# Substitutions in a minibinder against cytochrome c

The target was cytochrome c: MKRMLILSAVGLLCLGGAANAQGAPEALVKARQAGMILSGNVVGGIKAAIDAGQAPSTQRGAVRGLARWAHTLPDLFPEGTDPDTVDTGAKPAVWTDRAGFNAKAAEFSAAVDRLSQLSQGDDAAAFSAQWATVRAGCQSCHSVYKD

The starting binder was: SEEEEQLEEFIEFLEKKIEETEDEELKEKLKNFVENLEFFVGFVKAAPTVGISKNLVDNIKVLFRQYAFMLLKKAMPDASDEEIEKILDKYLGV

Structure prediction before any mutation:
């Protein structure tokens, strides 16, 4: 049974915005954590395809999804979702060094965009090398901005 | 909403695939995917009331779609890519 939330949802529809507003930062943090996990899984899936000898073009969809994620990523860290405010694995540096965080995010998205460009061709060696650059970008950002 | 309902139906579909899957590694990946999808359902429920854009929601949904495609290729080895894309169109819409 949903305890107080069921009653809030049914009996307080005209007040539901206030209750949902208080839960919004936590919902965003959980969704961005899920997105981080899924992006890692996609990166791993691309590696498995490379190791299996599949052509870069078989990975166009996966890389496009990763590119959309990469370009969206800085928007998932608004004020009010920092670790002093909500339970998150993101370090305070994301907000206290916002310019540095944005620069790392831009480097990552540029690397994924290059991978996307290579997925449209047939240069498997270049695609594999760029995959390694994308993977290193994930680790580089995490080492500074993630617990 | 219709979007929330579609995602919940997708979870049910995936839970059936988990029961049918004998590969323990794949089964674990499917279970983890369902857990992350459940978090995403919560986000979708909250997004309209806090002004989060549809574009942001859709971009995350595309990521879920691409990983789901990878998992379903392994879980449904007899299904064509087109059949899997139709399943993902039904439940995710992006």
């Amino acid at each position: 049974m949903k305890r107080m939330l069921i009653l809030s949802a049914v009996g307080l529809l005209c007040l539901g915005g206030a209750a949902n507003a208080q839960g919004a930062p936590e919902a965003l943090v959980k969704a961005r954590q899920a997105g981080m996990i899924l992006s890692g899984n996609v990166v791993g899936g691309i590696k498995a395809a490379i190791d299996a000898g599949q052509a870069p073009s078989t990975q166009r969809g996966a890389v496009r999804g990763l590119a959309r994620w990469a370009h969206t990523l800085p928007d998932l860290f608004p004020e009010g979702t920092d670790p002093d405010t909500v339970d998150t694995g993101a370090k305070p540096a994301v907000w206290t060094d916002r310019a540095g965080f944005n620069a790392k995010a831009a480097e990552f998205s540029a690397a994924v965009d290059r991978l996307s460009q290579l997925s449209q061709g047939d240069d498997a060696a270049a695609f594999s090398a760029q995959w390694a650059t994308v993977r290193a970008g994930c680790q580089s950002c995490h080492s500074v901005y993630k617990d | 909403s219709e979007e929330e309902e579609q995602l919940e139906e997708f979870i049910e579909f995936l839970e059936k695939k988990i029961e049918e899957t004998e590969d323990e590694e794949l089964k674990e990946k499917l279970k983890n995917f369902v857990e992350n999808l459940e978090f995403f359902v919560g986000f979708v429920k909250a997004a309209p009331t806090v002004g989060i854009s549809k574009n942001l929601v859709d971009n995350i949904k595309v990521l879920f779609r691409q990983y789901a495609f990878m998992l379903l290729k392994k879980a449904m080895p007899d299904a064509s890519d087109e059949e899997i894309e139709k399943i993902l169109d039904k439940y995710l819409g992006v």

All structures and outcomes here were computed rather than measured, so each statement about binding is a prediction from a modeled interface.

## Round 1: L63Y

L63Y, in the binder's third helix, lowered predicted affinity relative to the starting design. Neither version could be placed reliably on the target, so contacts offered no explanation.

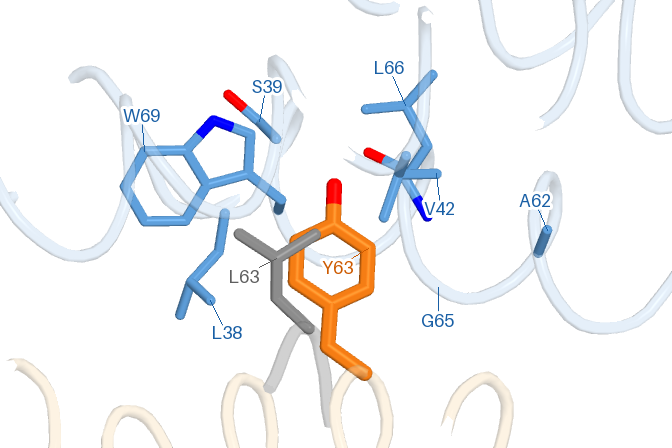
L63Y near target Leu38, Ser39 and Trp69, with the old side chain gray, the new one orange and target residues blue. These views use one predicted model apiece and draw its polar contacts as dashes; the text counts only contacts that most of the models share.

## Round 2: N36V

With N36V in the second helix, predicted affinity was lower. The binding geometry remained too uncertain to interpret, and the starting design stayed the current lead.

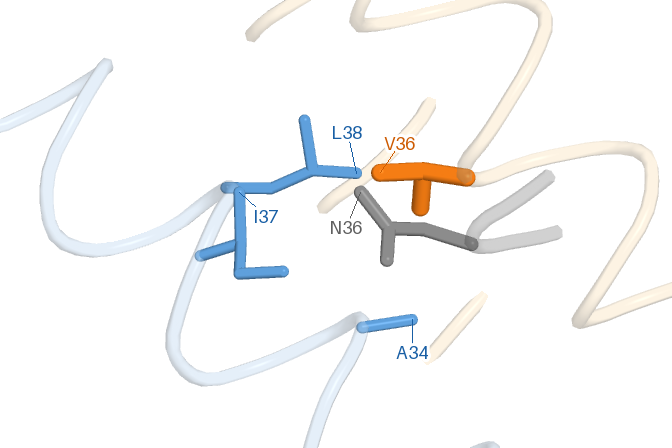
N36V with target Ala34, Ile37 and Leu38.

## Round 3: L63K

L63K put a positive charge in the third helix and reduced predicted affinity. Again, no dependable arrangement of the two proteins showed why.

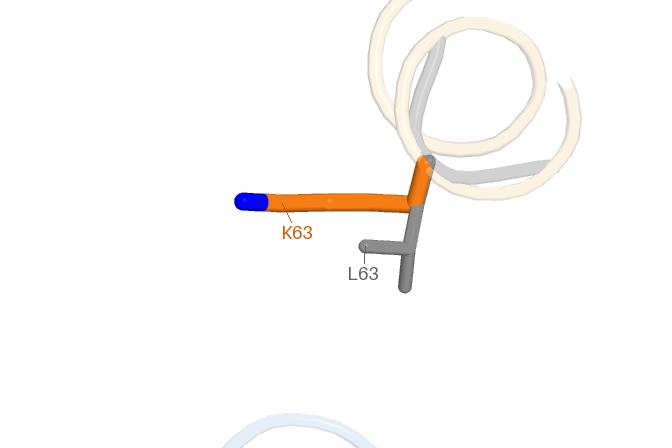
L63K, with the old binder laid onto the new pose and no target residue near enough to draw.

## Round 4: F39D

F39D, in the second helix, gave far higher predicted affinity. The binder now had a well-defined placement, with its Asp39 against target Lys30. A small acidic side chain plausibly suited this positive neighbor better than a phenyl ring, although no salt bridge was seen. This variant became the current lead.

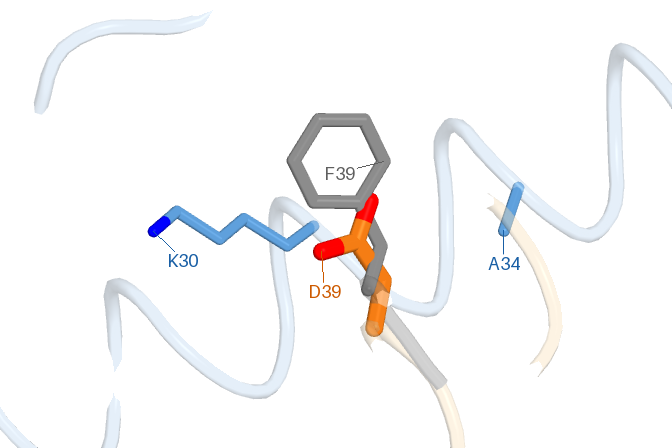
F39D beside target Lys30 and Ala34.

## Round 5: F43L

Predicted affinity was about the same after F43L, in the second helix. Binder Phe43 had covered target Ala27, Leu28 and Ala31, and leucine retained the latter two. A smaller hydrophobic group apparently sufficed, but the current lead kept phenylalanine.

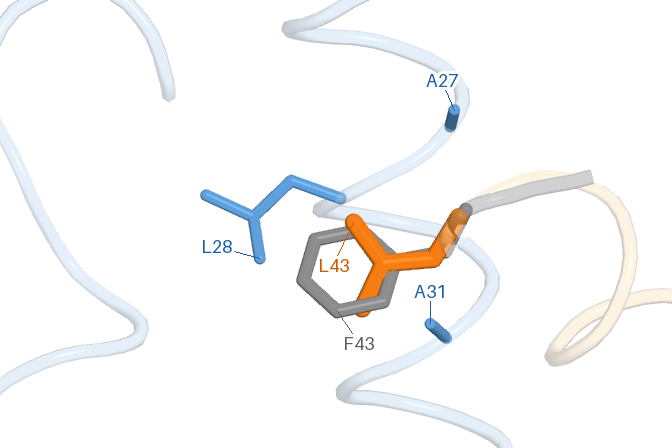
F43L with target Ala27, Leu28 and Ala31.

## Round 6: Q66E

In the third helix, Q66E raised predicted affinity greatly. Binder Gln66 had rested against target Gly61 and Ala62. Glutamate kept those contacts, reached Gly65 and formed a salt bridge with target Arg64. Adding a complementary charge with little change in shape probably drove the gain.

Elsewhere, binder Ile60 gained target Leu76, while binder Asn59 lost its packing with Thr72 and Tyr67 with Leu38. Binder Arg65 also came close to target Arg64, a possible source of repulsion. Q66E joined F39D in the current lead.

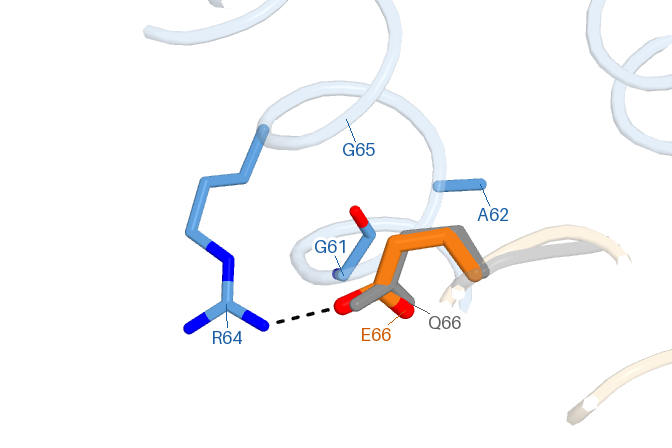
Q66E with target Gly61, Ala62, Arg64 and Gly65.

## Round 7: L63F

L63F left predicted affinity far lower than that of the current lead. Binder Leu63 had nestled among target Gly35, Leu38, Ser39 and Trp69, and phenylalanine additionally reached Val42, Gly65 and Leu66. Nearby binder residues gained packing too, but Asn59 lost its hydrogen bond to target Thr72, and Ile60 left target Leu76. The ring may have been too bulky to preserve the surrounding fit.

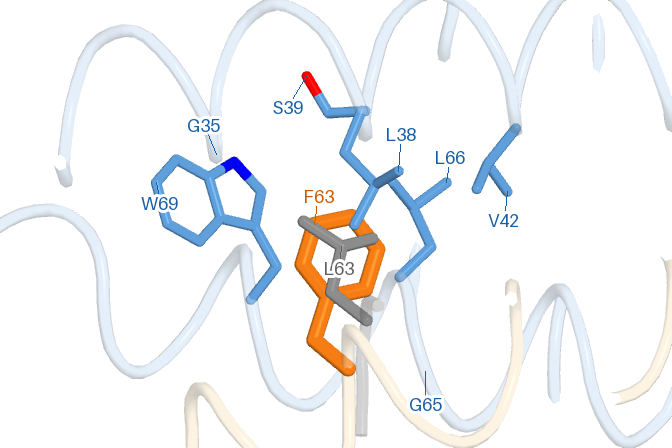
L63F among target Gly35, Leu38, Ser39, Val42 and Trp69.

## Round 8: N36Y

Predicted affinity fell with N36Y. Tyrosine met the same target residues as asparagine, namely Ala34, Ile37 and Leu38, and binder Tyr67 regained Leu38. These contacts did not account for the decline, and Asn36 was retained.

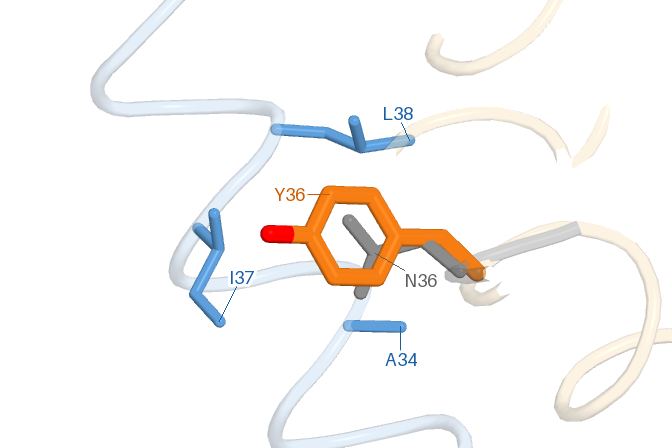
N36Y against target Ala34, Ile37 and Leu38.

## Round 9: L63Y

Tried again on the current lead, L63Y produced far lower predicted affinity. Tyrosine hydrogen-bonded to the backbone and side chain of target Ser39 and reached Gly65 and Leu66. As with phenylalanine, however, binder Asn59 lost its hydrogen bond to Thr72 and Ile60 lost Leu76. Binder Asn36 also left target Ile37. The new bonds apparently could not offset the cost of accommodating a ring.

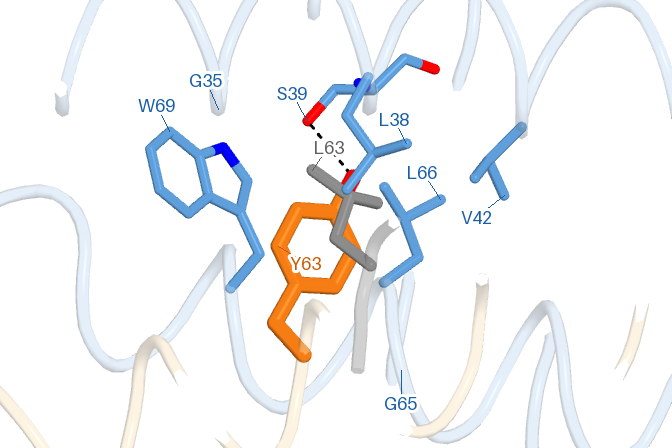
L63Y among target Leu38, Ser39, Gly65, Leu66 and Trp69.

## Round 10: L56T

L56T, early in the third helix, made predicted affinity higher. Leucine had lain against target Thr72 and Leu76, whereas the smaller, polar threonine only grazed them. Meanwhile, binder Tyr67 recovered its contact with target Leu38. Less bulk here may have let the helix settle better farther along. The current lead now carried F39D, L56T and Q66E.

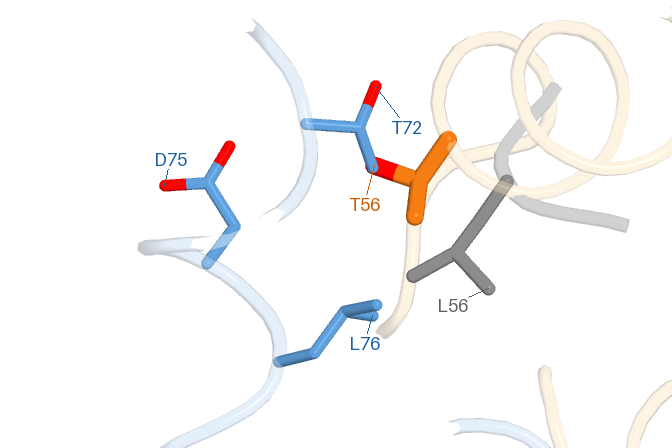
L56T near target Thr72, Asp75 and Leu76.

## Round 11: F33N

A large drop in predicted affinity followed F33N, in the second helix. Binder Phe33 had contacted target Leu38, while asparagine merely brushed Asn41. Along the same helix, binder Asn36, Asp39 and Phe43 lost target Ala34, Lys30 and Ala27, respectively. This suggested that the ring helped anchor the whole helix.

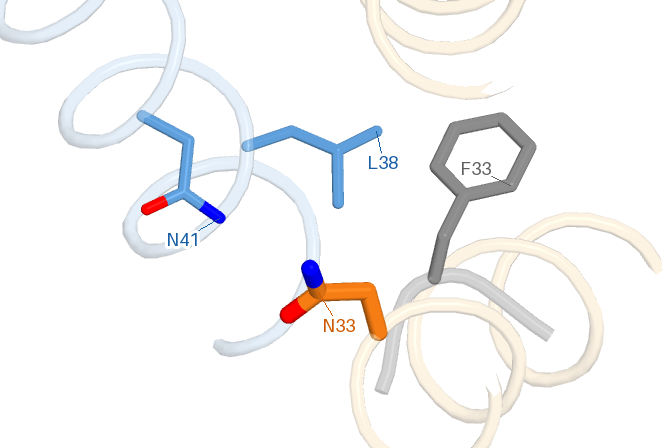
F33N with target Leu38 and Asn41.

## Round 12: Y67V

Y67V, in the third helix, sharply lowered predicted affinity. Tyrosine had spanned target Leu38, Asn41 and Val42, but valine reached only Leu38, and binder Met70 lost target Gly45. Valine was probably too short to cover this surface, and it generally suits helices less well.

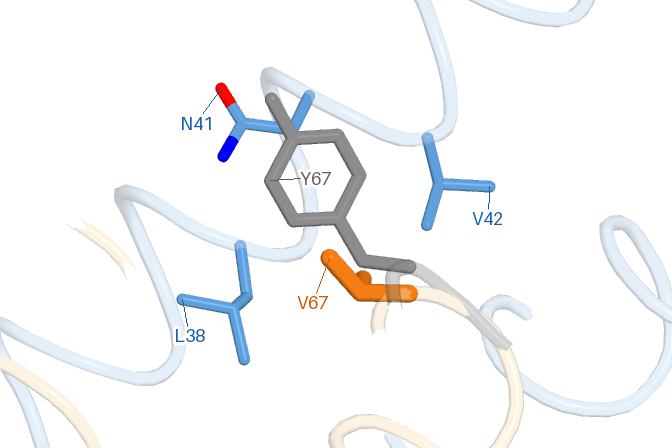
Y67V with target Leu38, Asn41 and Val42.

## Round 13: E8Q

E8Q left predicted affinity essentially unchanged. This first-helix position made no persistent target contact before or after, which likely explained why removing its charge mattered little. The substitution was not kept.

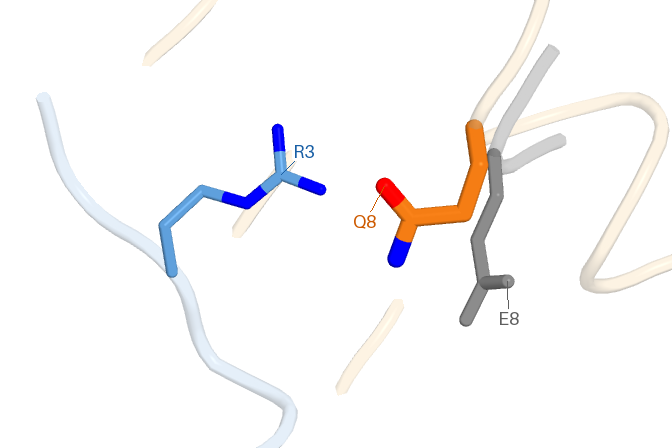
E8Q with target Arg3.

## Round 14: F33Y

With F33Y, predicted affinity stayed about level. Tyrosine preserved the contact with target Leu38, although binder Ile52, in a loop, lost target Leu28. Set beside F33N, this suggested that the aromatic ring mattered and an added hydroxyl was tolerated. Phe33 remained in the current lead.

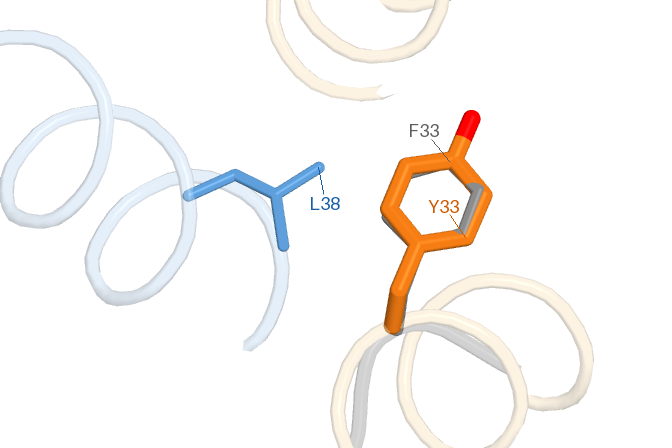
F33Y beside target Leu38.

## Round 15: M70L

Predicted affinity was far lower with M70L, in the third helix. Methionine had extended to target Val42 and Gly45, whereas leucine made no lasting contact. Both are hydrophobic, so the difference probably lay in methionine's longer, unbranched chain.

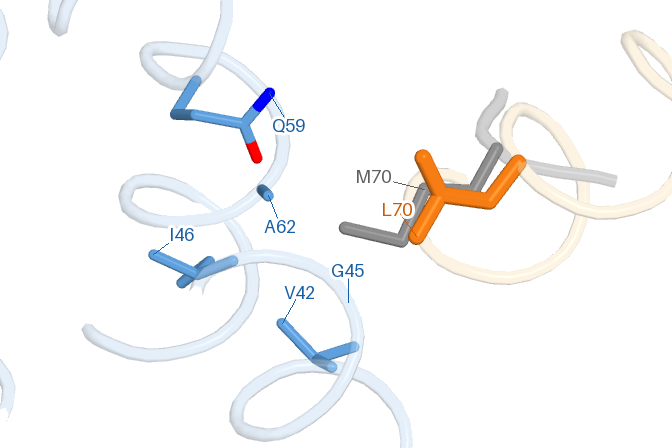
M70L near target Val42, Gly45 and Ala62.

## Round 16: M70Q

M70Q lowered predicted affinity, though less severely than M70L. Glutamine only skimmed target Val42 and Gly45, along with Asn41, Gln59 and Ala62. It may have supplied some of methionine's reach, but its polar amide seemed a poor replacement for the nonpolar thioether.

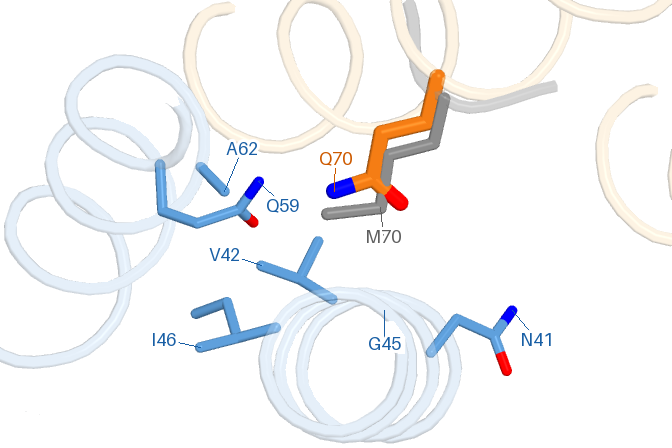
M70Q near target Asn41, Val42, Gly45, Gln59 and Ala62.

## Round 17: F64M

F64M, in the third helix, brought predicted affinity down steeply. Binder Phe64 had sat against target Leu38, which methionine scarcely reached. Binder Leu63 gained target Val42 and Gly65, but that apparently did not compensate for losing a broad, rigid ring.

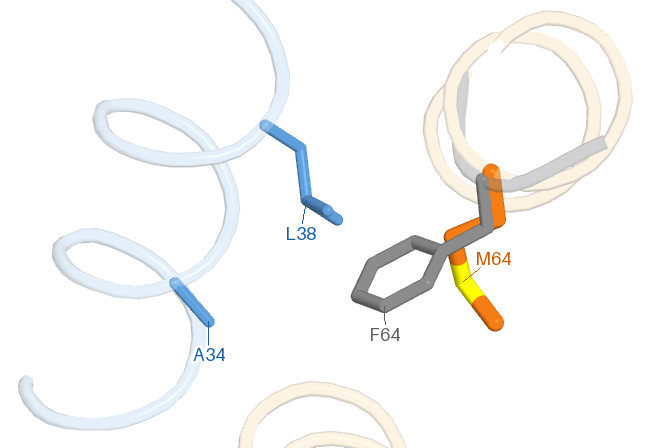
F64M with target Ala34 and Leu38.

## Round 18: E8F

E8F made no appreciable difference to predicted affinity and was not carried forward. Like glutamate and glutamine, phenylalanine found no stable target partner, consistent with a position outside the interface.

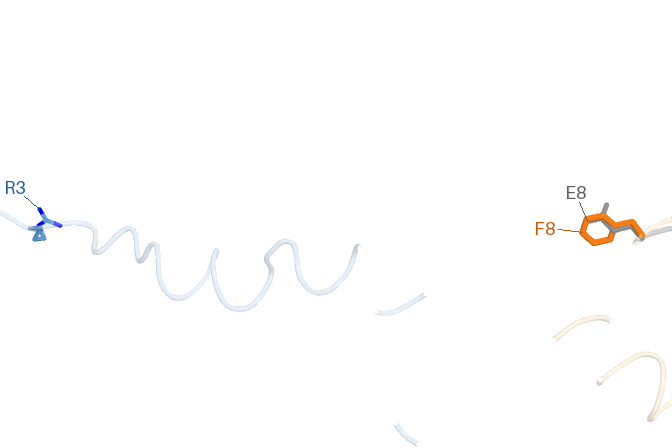
E8F with target Arg3.

## The final design

The best design overall came from round 10 and combined F39D, L56T and Q66E. It had a confidently modeled interface and far higher predicted affinity than the starting design.

Its sequence was: SEEEEQLEEFIEFLEKKIEETEDEELKEKLKNFVENLEDFVGFVKAAPTVGISKNTVDNIKVLFREYAFMLLKKAMPDASDEEIEKILDKYLGV

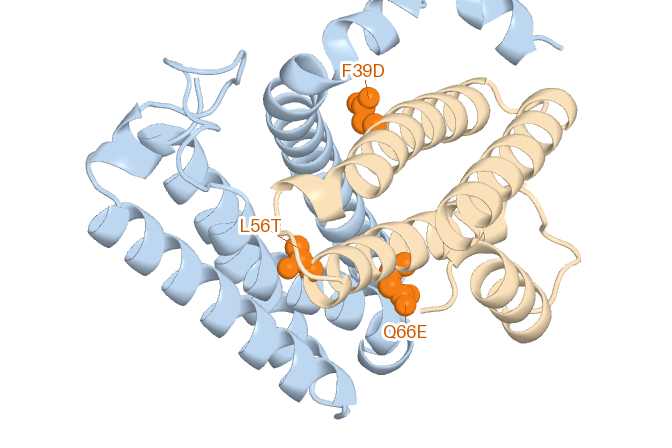
The final complex, with the target pale blue, the binder pale orange and the side chains that differ from the start as orange spheres.

## What this target wants from a binder

The predictions favored hydrophobic coverage of target Leu38 by the binder's second and third helices. This called for aromatic rings at binder positions 33, 64 and 67, with a more compact leucine at 63. Alongside them, binder Met70 supplied a long, nonpolar reach to target Val42 and Gly45, and position 43 accepted phenylalanine or leucine against target Leu28 and Ala31.

Around that center, the predictions favored acidic side chains facing basic ones: binder Asp39 by target Lys30, and binder Glu66 by target Arg64. They also preferred threonine to leucine at binder position 56, and asparagine to either alternative tried at 36. Position 8 was indifferent to the substitutions tested.

The changes to avoid, by these predictions, were rings or lysine at binder position 63, loss of the rings at 33, 64 or 67, and a shorter or polar side chain at 70. Extra contacts alone did not ensure higher predicted affinity, particularly when neighboring interactions were lost in exchange.